Interviewer: The target is a YaaL family protein from Bittarella massiliensis, and the binder is a 92-residue miniprotein. It covers a surface built mostly from target helices, with a short loop at one edge. Here are the two starting sequences.

Target: MEAIIKARASARDWLRRAKGEEQPSDLEQILGDIARTNDELAAAVNRFNFSCDDLLIDAAAFEMQALESRLAFLYRKAKEKGLHIGAQG
Starting binder: DKIERDGDVATVIIDVDGKTLTLIQDGDRITLTVIDHDPDKPETKTTTFLLDDNGNVPYKDARDKLRALGLSPAEQAAALRGFKQATRALAQ

A model of the two together, with the target as the first chain:
């Protein structure tokens, strides 16, 4: 099952990307970026909470804030894409 | 940064961007006082954070309260660093 799924996904994914067809919508891409950024944020929070080195703690504190700014941007873009699409109807 | 401990109370004082951040930890509570020394708009704000069972301020609560204080990214990083400094001072 794993080998069949992997082989099928790989071939079709390459064809779709090469043709530009079946690309996720802008909103779906933004939501994916939000999910990945939230994962990065959770990891940065964990490093902040459990690091014992002052420089690593300080670095993690700045990382958390940078990721929050990125999330704020992504949330605004998601709202604009969703509101734009919904408003046009 | 200035770190002081008196018994079971830790005080951390941080000067950043024309503000003084004073964190006082007593037990599972950290009180942050922000004094803005802007001569045109002097201001003092205070908020309190509760530590979880691991001695950490829950991230979302810290984020929301630090944003409500209007702190810049550098000032928020300084406050977050201060939480760790206070907790470590009490653990010694």
């Amino acid at each position: 099952m794993e080998a069949i799924i992997k082989a099928r996904a790989s071939a079709r994914d390459w064809l779709r990307r090469a043709k530009g067809e079946e690309q996720p919508s802008d909103l779906e891409q933004i939501l994916g970026d939000i999910a990945r950024t939230n994962d990065e944020l959770a990891a940065a929070v964990n490093r902040f909470n459990f690091s014992c080195d002052d420089l690593l703690i300080d670095a993690a504190a700045f990382e958390m804030q940078a990721l929050e700014s990125r999330l704020a941007f992504l949330y605004r873009k998601a709202k604009e894409k969703g509101l734009h699409i919904g408003a046009q109807g | 940064d200035k770190i002081e401990r008196d018994g079971d109370v830790a005080t951390v004082i941080i000067d950043v961007d024309g503000k003084t951040l004073t964190l006082i930890q007593d037990g599972d509570r950290i009180t942050l006082t922000v004094i803005d020394h802007d001569p045109d708009k002097p201001e003092t704000k205070t908020t309190t954070f509760l530590l979880d069972d691991n001695g950490n301020v829950p991230y979302k609560d810290a984020r929301d309260k630090l944003r409500a204080l209007g702190l810049s990214p550098a000032e928020q990083a300084a406050a977050l660093r201060g939480f760790k400094q206070a907790t470590r001072a009490l653990a010694q």

What does that surface look like?

Designer: It is part greasy, part acidic. The target's L41, V45, F48, F50, I57, A61, F62 and M64 supply the nonpolar area, while its D54, D58 and E68 supply negative charge. The target's S51, C52 and D53 form the loop. The binder answers mainly with two helices: Y59 and R63 on the first, and a row from P73 to R88 on the second. N56 sits in a loop before them.

Interviewer: How firm is all this?

Designer: The structures and the effects on binding alike are a prediction model's plausible guesses; nothing here is measured.

Interviewer: Start near the end of the binder's second helix, with R88E. How does that mutant do?

Designer: It ranks worse than the starting design, which stays the current lead. R88 forms a salt bridge with the target's D54, and its side chain hydrogen-bonds to the backbone of C52. The model can't place the mutant with confidence, so there are no new contacts to read. The likely problem is charge: glutamate puts a negative group where the target is already negative.

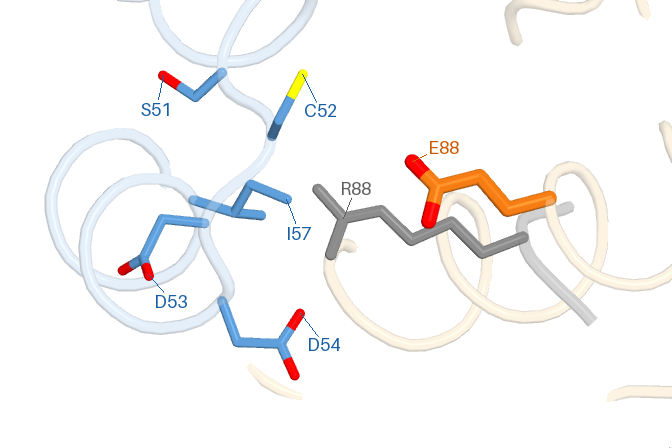
R88E on the binder, with the old side chain in gray, the new one in orange, and the target's S51, C52, D53, D54 and I57 in blue. Dashes in these pictures mark polar contacts in a single prediction; the description keeps to bonds found in a majority of the models.

Interviewer: Next, one change on each helix: Y59W/K84N.

Designer: The pair is disfavored by the calculation, and the lead is unchanged. Y59 lies against the target's L41, V45, M64 and E68, and hydrogen-bonds to E68. K84 covers F48 and I57 while its side chain bonds to the backbone of N49. Neither replacement gets a reliable placement. Tryptophan lacks tyrosine's hydroxyl and asparagine is shorter than lysine, so either could hurt; the mutant doesn't separate them.

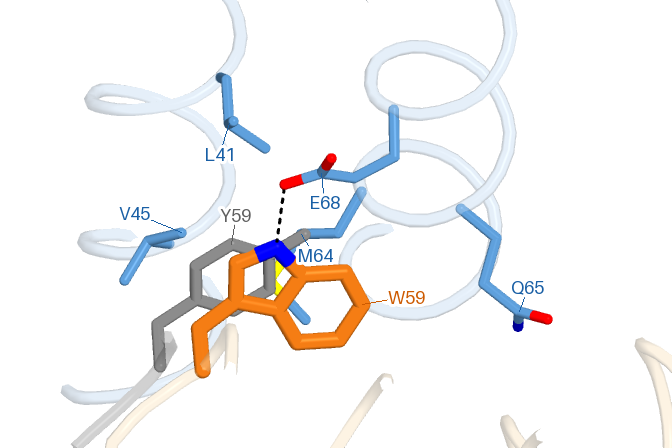
Y59W on the binder, beside the target's L41, V45, M64, Q65 and E68.

Interviewer: R63D, on the first helix?

Designer: Predicted to be deleterious, so it is not kept. R63 rests on the target's E68 and forms a salt bridge with it. Aspartate would set acid against acid, which probably explains the drop, although the model offers no trustworthy pose for the mutant.

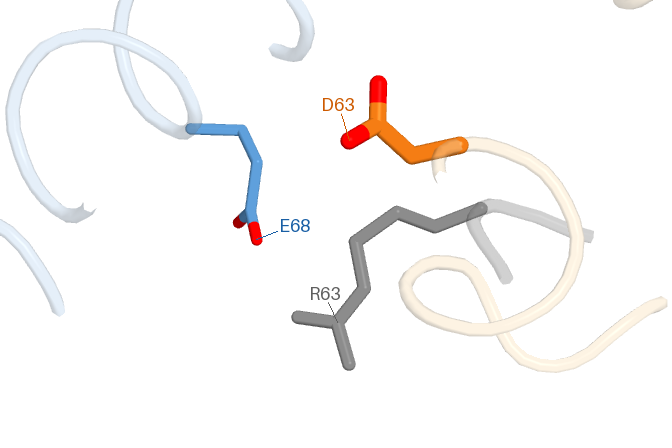
R63D on the binder, facing the target's E68.

Interviewer: Now P73N/K84N, both on the second helix.

Designer: This mutant scores below the current lead, which stands. K84 has the roles already described, and the shorter, uncharged asparagine may not fill them. P73 contributes a hydrogen bond from its own backbone to the target's Q65, so its side chain chemistry says little about what asparagine does there. With no dependable pose and two changes at once, the blame can't be divided.

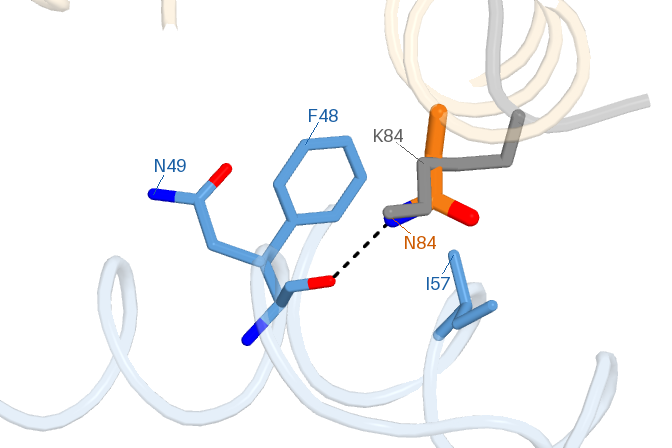
K84N on the binder, near the target's F48, N49 and I57.

Interviewer: And Y59V/P73D?

Designer: Again worse in the ranking, and again set aside. Valine is smaller than tyrosine and has neither ring nor hydroxyl, so it plausibly gives up some cover over L41, V45 and M64 as well as the bond to E68. The effect of P73D is unclear, and the predicted placement is too uncertain to settle it.

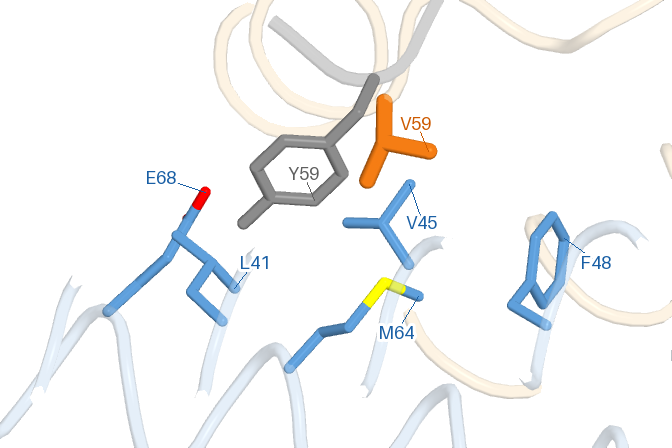
Y59V on the binder, with the target's L41, V45, F48, M64 and E68.

Interviewer: Y59M/R88Y pairs the same tyrosine with the arginine near the helix end.

Designer: The calculation disfavors it, and the lead holds. Methionine is long and greasy but can't replace the hydroxyl, while tyrosine at 88 removes the positive charge facing the target's D54. Both losses are reasonable suspects. The model settles on no clear arrangement, so their shares remain unknown.

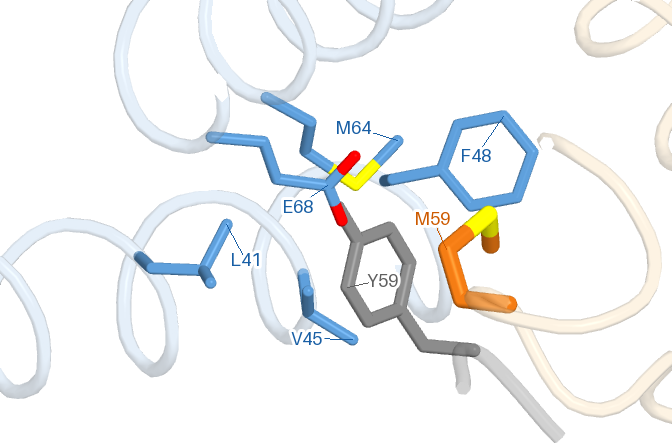
Y59M on the binder, with the target's L41, V45, F48, M64 and E68.

Interviewer: What about Y59I/R67M, both on the first helix?

Designer: Predicted to be deleterious; nothing is carried forward. R67 only grazes the target's E68, whereas Y59 makes broad contact, so the loss of tyrosine's ring and hydroxyl looks the likelier cause. That is an inference, since the two changes arrive together and the mutant's pose is uncertain.

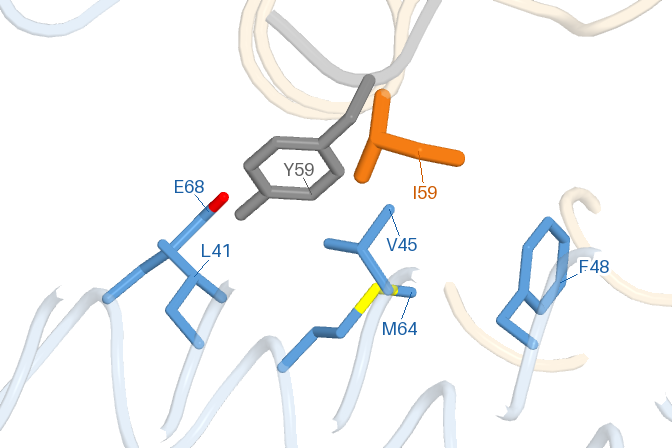
Y59I on the binder, with the target's L41, V45, F48, M64 and E68.

Interviewer: Y59L/L80A touches both helices.

Designer: It ranks below the lead, which remains the starting design. In that design, L80 sits against the target's F48 and A61. Alanine offers much less surface there, and leucine at 59 lacks the hydroxyl. Either could contribute, but no confident placement exists to show how.

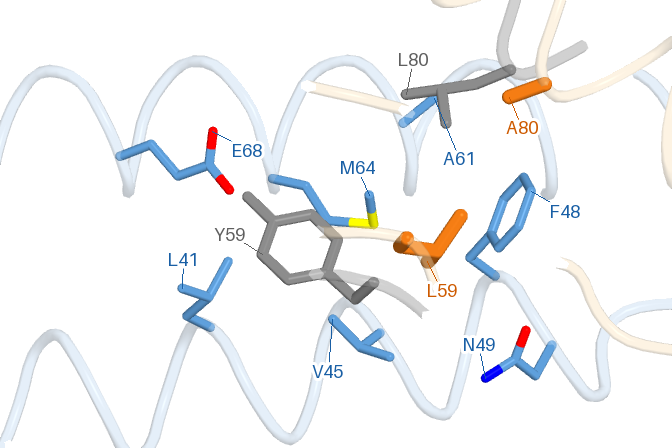
Y59L and L80A on the binder, with the target's L41, V45, F48, N49, A61, M64 and E68.

Interviewer: Stay at position 80, with L80R alone.

Designer: This one ranks better and becomes the current lead. L80 touches F48 and A61; R80 touches F48 and M64. Nearby, P73 exchanges its backbone hydrogen bond to Q65 for side-chain contact with the same residue, A77 gains contact with A61, and R81 now rests on D58 as well as bridging it. Arginine's longer side chain may help it reach M64, which suggests that this spot doesn't demand a purely greasy residue.

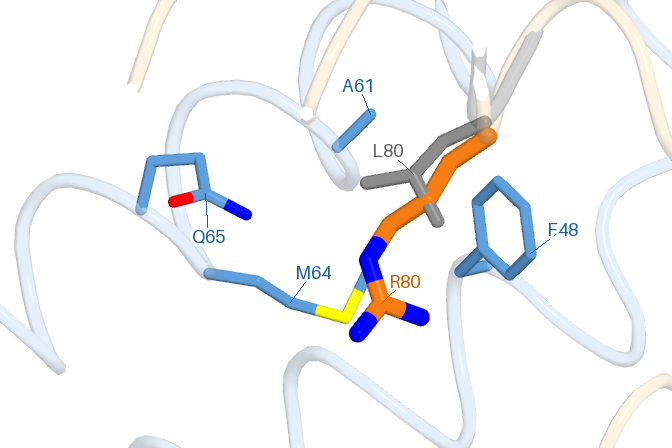
L80R on the binder, with the target's F48, A61, M64 and Q65.

Interviewer: With R80 in place, N56R changes the loop before the first helix.

Designer: The mutant scores above the lead and replaces it. N56 touches only the target's N49, while R56 covers both N49 and F50. The larger side chain probably accounts for the wider reach. Elsewhere, the backbone bond from P73 to Q65 returns, and the K84 side chain adds hydrogen bonds to the backbones of F48 and S51.

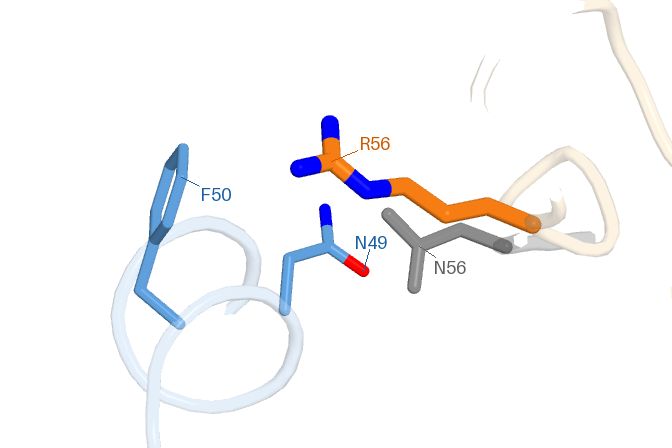
N56R on the binder, with the target's N49 and F50.

Interviewer: Q76M, on the second helix?

Designer: Much worse by the model's ranking, so Q76 stays. It sits against the target's Q65, a polar neighbor. Methionine is similar in length but can't hydrogen-bond as glutamine can, so lost polarity is a fair guess. The mutant isn't placed reliably enough to test it.

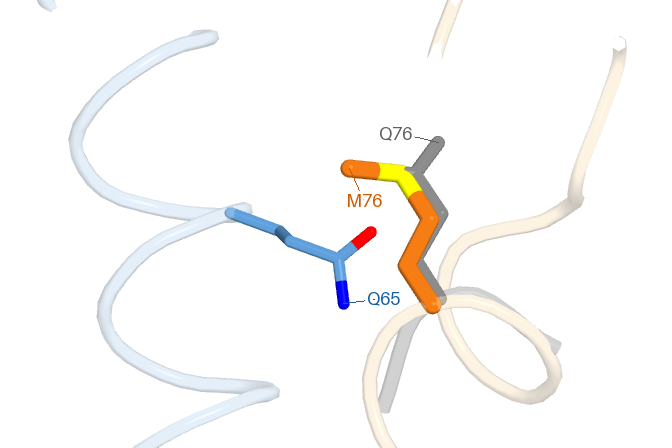
Q76M on the binder, laid onto the earlier design's pose beside the target's Q65.

Interviewer: Then A74Y/A77G, two changes a turn apart.

Designer: Strongly disfavored by the calculation; the lead stands. Here the model does give contacts. A74 merely brushes the target's F62, and Y74 lies squarely against it. A77 also rests on F62, but G77 makes only slight contact with A61 and Q65, and the P73 backbone bond to Q65 disappears. Glycine has no side chain to cover the surface, a possible cause, though the pair can't isolate it.

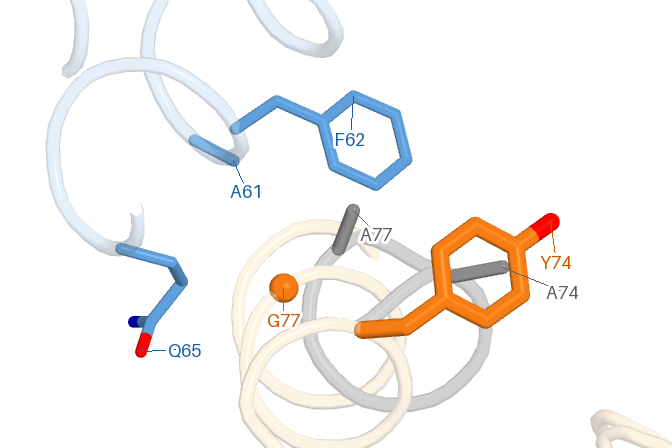
A74Y and A77G on the binder, with the target's A61, F62 and Q65.

Interviewer: Does an aromatic at 74 look different on its own, as A74F?

Designer: It is predicted to be neutral, about level with the lead, and isn't adopted. F74 gains a firm contact with F62, as an aromatic ring can, while P73 gives up its backbone bond to Q65 for side-chain contact. That gain and loss may offset each other.

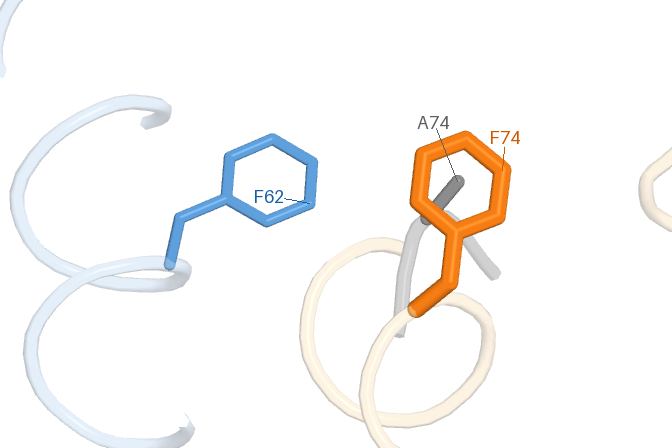
A74F on the binder, beside the target's F62.

Interviewer: Back to position 80, now an arginine: R80H.

Designer: It ranks worse, and R80 is retained. The contacts don't explain why: R80 touches F48 and M64, and H80 touches both plus A61. More neighbors don't guarantee a better prediction.

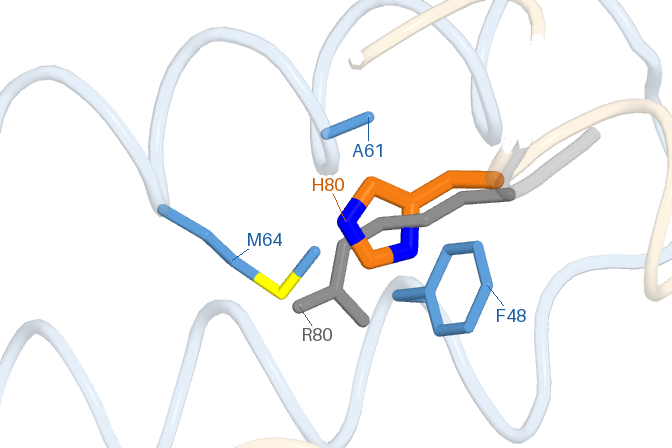
R80H on the binder, with the target's F48, A61 and M64.

Interviewer: And A77T/R80Y together?

Designer: The pair is predicted to be beneficial and becomes the new lead. A77 touches only F62; T77 reaches D58, A61 and F62, and hydrogen-bonds to Q65. Y80 holds F48 and M64 and adds A61. Q85 also gains a hydrogen bond to D54. Threonine's hydroxyl and tyrosine's broad ring both suit this mixed surface, but the credit belongs to the pair.

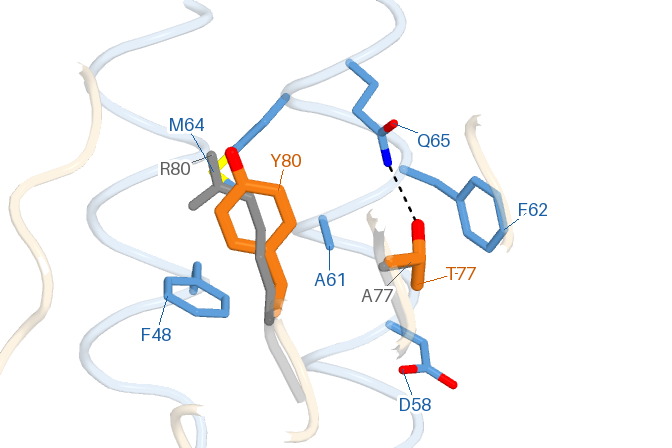
A77T and R80Y on the binder, with the target's F48, D58, A61, F62, M64 and Q65.

Interviewer: S72D sits in the loop just before the second helix.

Designer: No real difference from the lead, which is kept. S72 only skims the target's Q65, and D72 has no lasting contact with the target. A side chain this peripheral probably has little to lose.

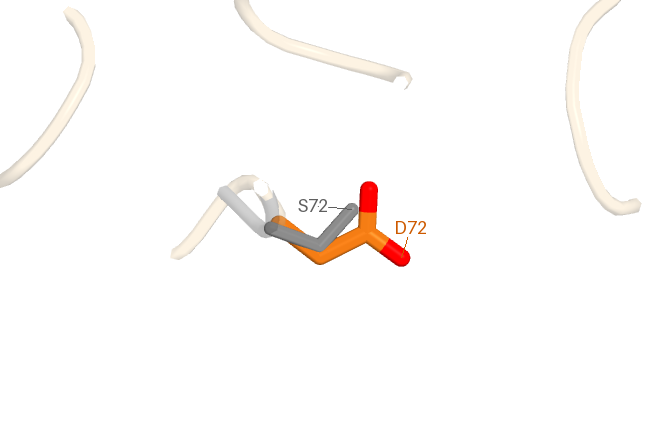
S72D on the binder, with no target residue close enough to be drawn.

Interviewer: T77W puts a much larger side chain at 77.

Designer: It falls far below the lead, so T77 stays. Threonine touches D58, A61 and F62 and bonds to Q65. Tryptophan is probably too bulky for that spot and lacks the hydroxyl, though the model gives no firm pose to confirm a clash.

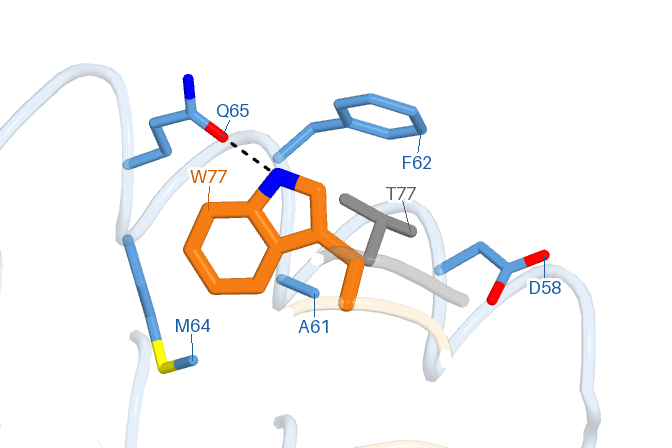
T77W on the binder, with the target's D58, A61, F62, M64 and Q65.

Interviewer: Now A74E/E75Q, neighbors at the start of the second helix.

Designer: This mutant ranks better and takes over as the lead. E74 lies against F62, where A74 only grazes it; its longer side chain may explain the extra contact. Neither E75 nor Q75 touches the target steadily, so the contacts show no role for that change. Still, the two are tried together, and the gain can't be assigned to one.

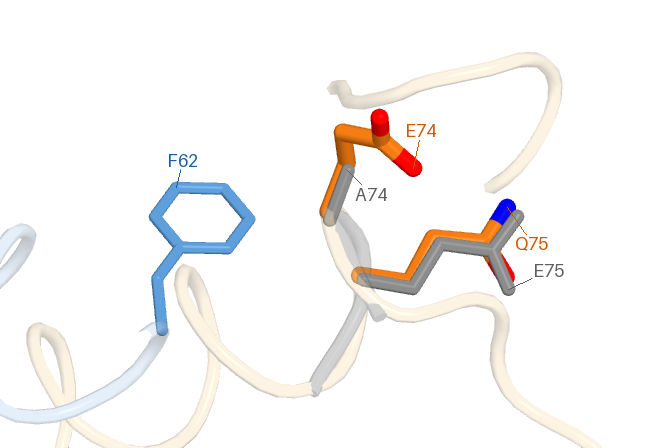
A74E and E75Q on the binder, with the target's F62.

Interviewer: And R63Y/E74L, one change per helix?

Designer: Far worse in the ranking, so neither is kept. Y63 still touches E68 but loses the salt bridge, as an uncharged side chain must. L74 slips back to a glancing contact with F62, and Q85 loses its hydrogen bond to D54. The lost charge at 63 is a plausible contributor, not an isolated cause.

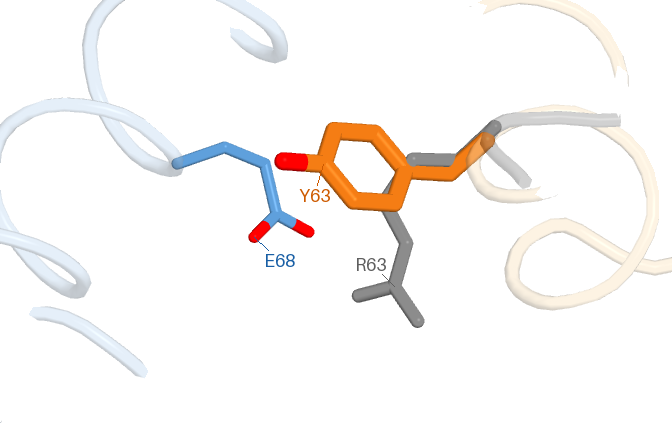
R63Y on the binder, beside the target's E68.

Interviewer: So which design finishes on top?

Designer: The A74E/E75Q mutant, which also carries N56R, A77T and R80Y. It is predicted to rank far better than the start, and its modelled interface is confident.

Final binder: DKIERDGDVATVIIDVDGKTLTLIQDGDRITLTVIDHDPDKPETKTTTFLLDDNGRVPYKDARDKLRALGLSPEQQTAAYRGFKQATRALAQ

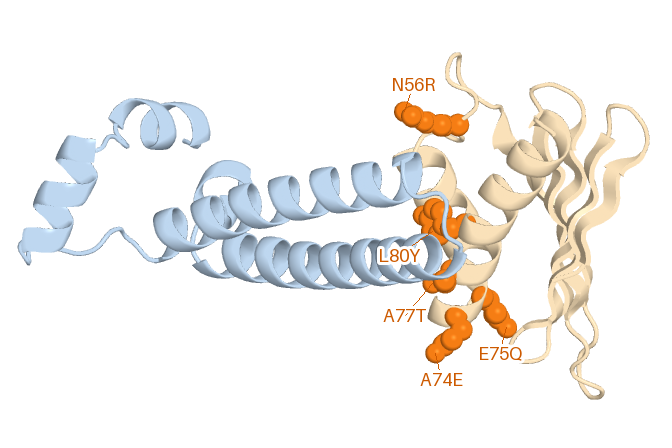
The whole final complex, with the target in pale blue, the binder in pale orange, and the side chains that differ from the start as orange spheres.

Interviewer: What does this target want from a binder?

Designer: The predictions favor positive charge opposite its acids. R63 faces E68, R88 faces D54 and R81 faces D58. Reversing the charge at 63 or 88 is disfavored even as a single change; R81 is never varied.

They also favor keeping Y59, whose ring and hydroxyl serve a greasy patch and E68 together. Five replacements all fare worse, but each comes with a second change, so the case is consistent rather than proven. K84 deserves similar care: asparagine appears there only in losing pairs.

Interviewer: And the middle of the second helix?

Designer: Size and polarity both seem to matter. At 77, threonine does well alongside Y80, tryptophan alone does badly, and glycine appears only in a poor pair. At 80, arginine beats leucine, histidine loses to arginine, and tyrosine succeeds together with T77; alanine appears only in a losing pair. Q76 should stay polar, judging by the single methionine test.

Interviewer: Where is there more freedom?

Designer: At the edges. Arginine at 56 helps by covering N49 and F50. Position 72 tolerates aspartate, and 74 accepts phenylalanine without gain, while glutamate there is favored alongside Q75. P73 is best left alone, since its backbone meets Q65 and both replacements sit in losing pairs. What to avoid is acid facing acid, excess bulk at 77, and trusting a longer contact list by itself.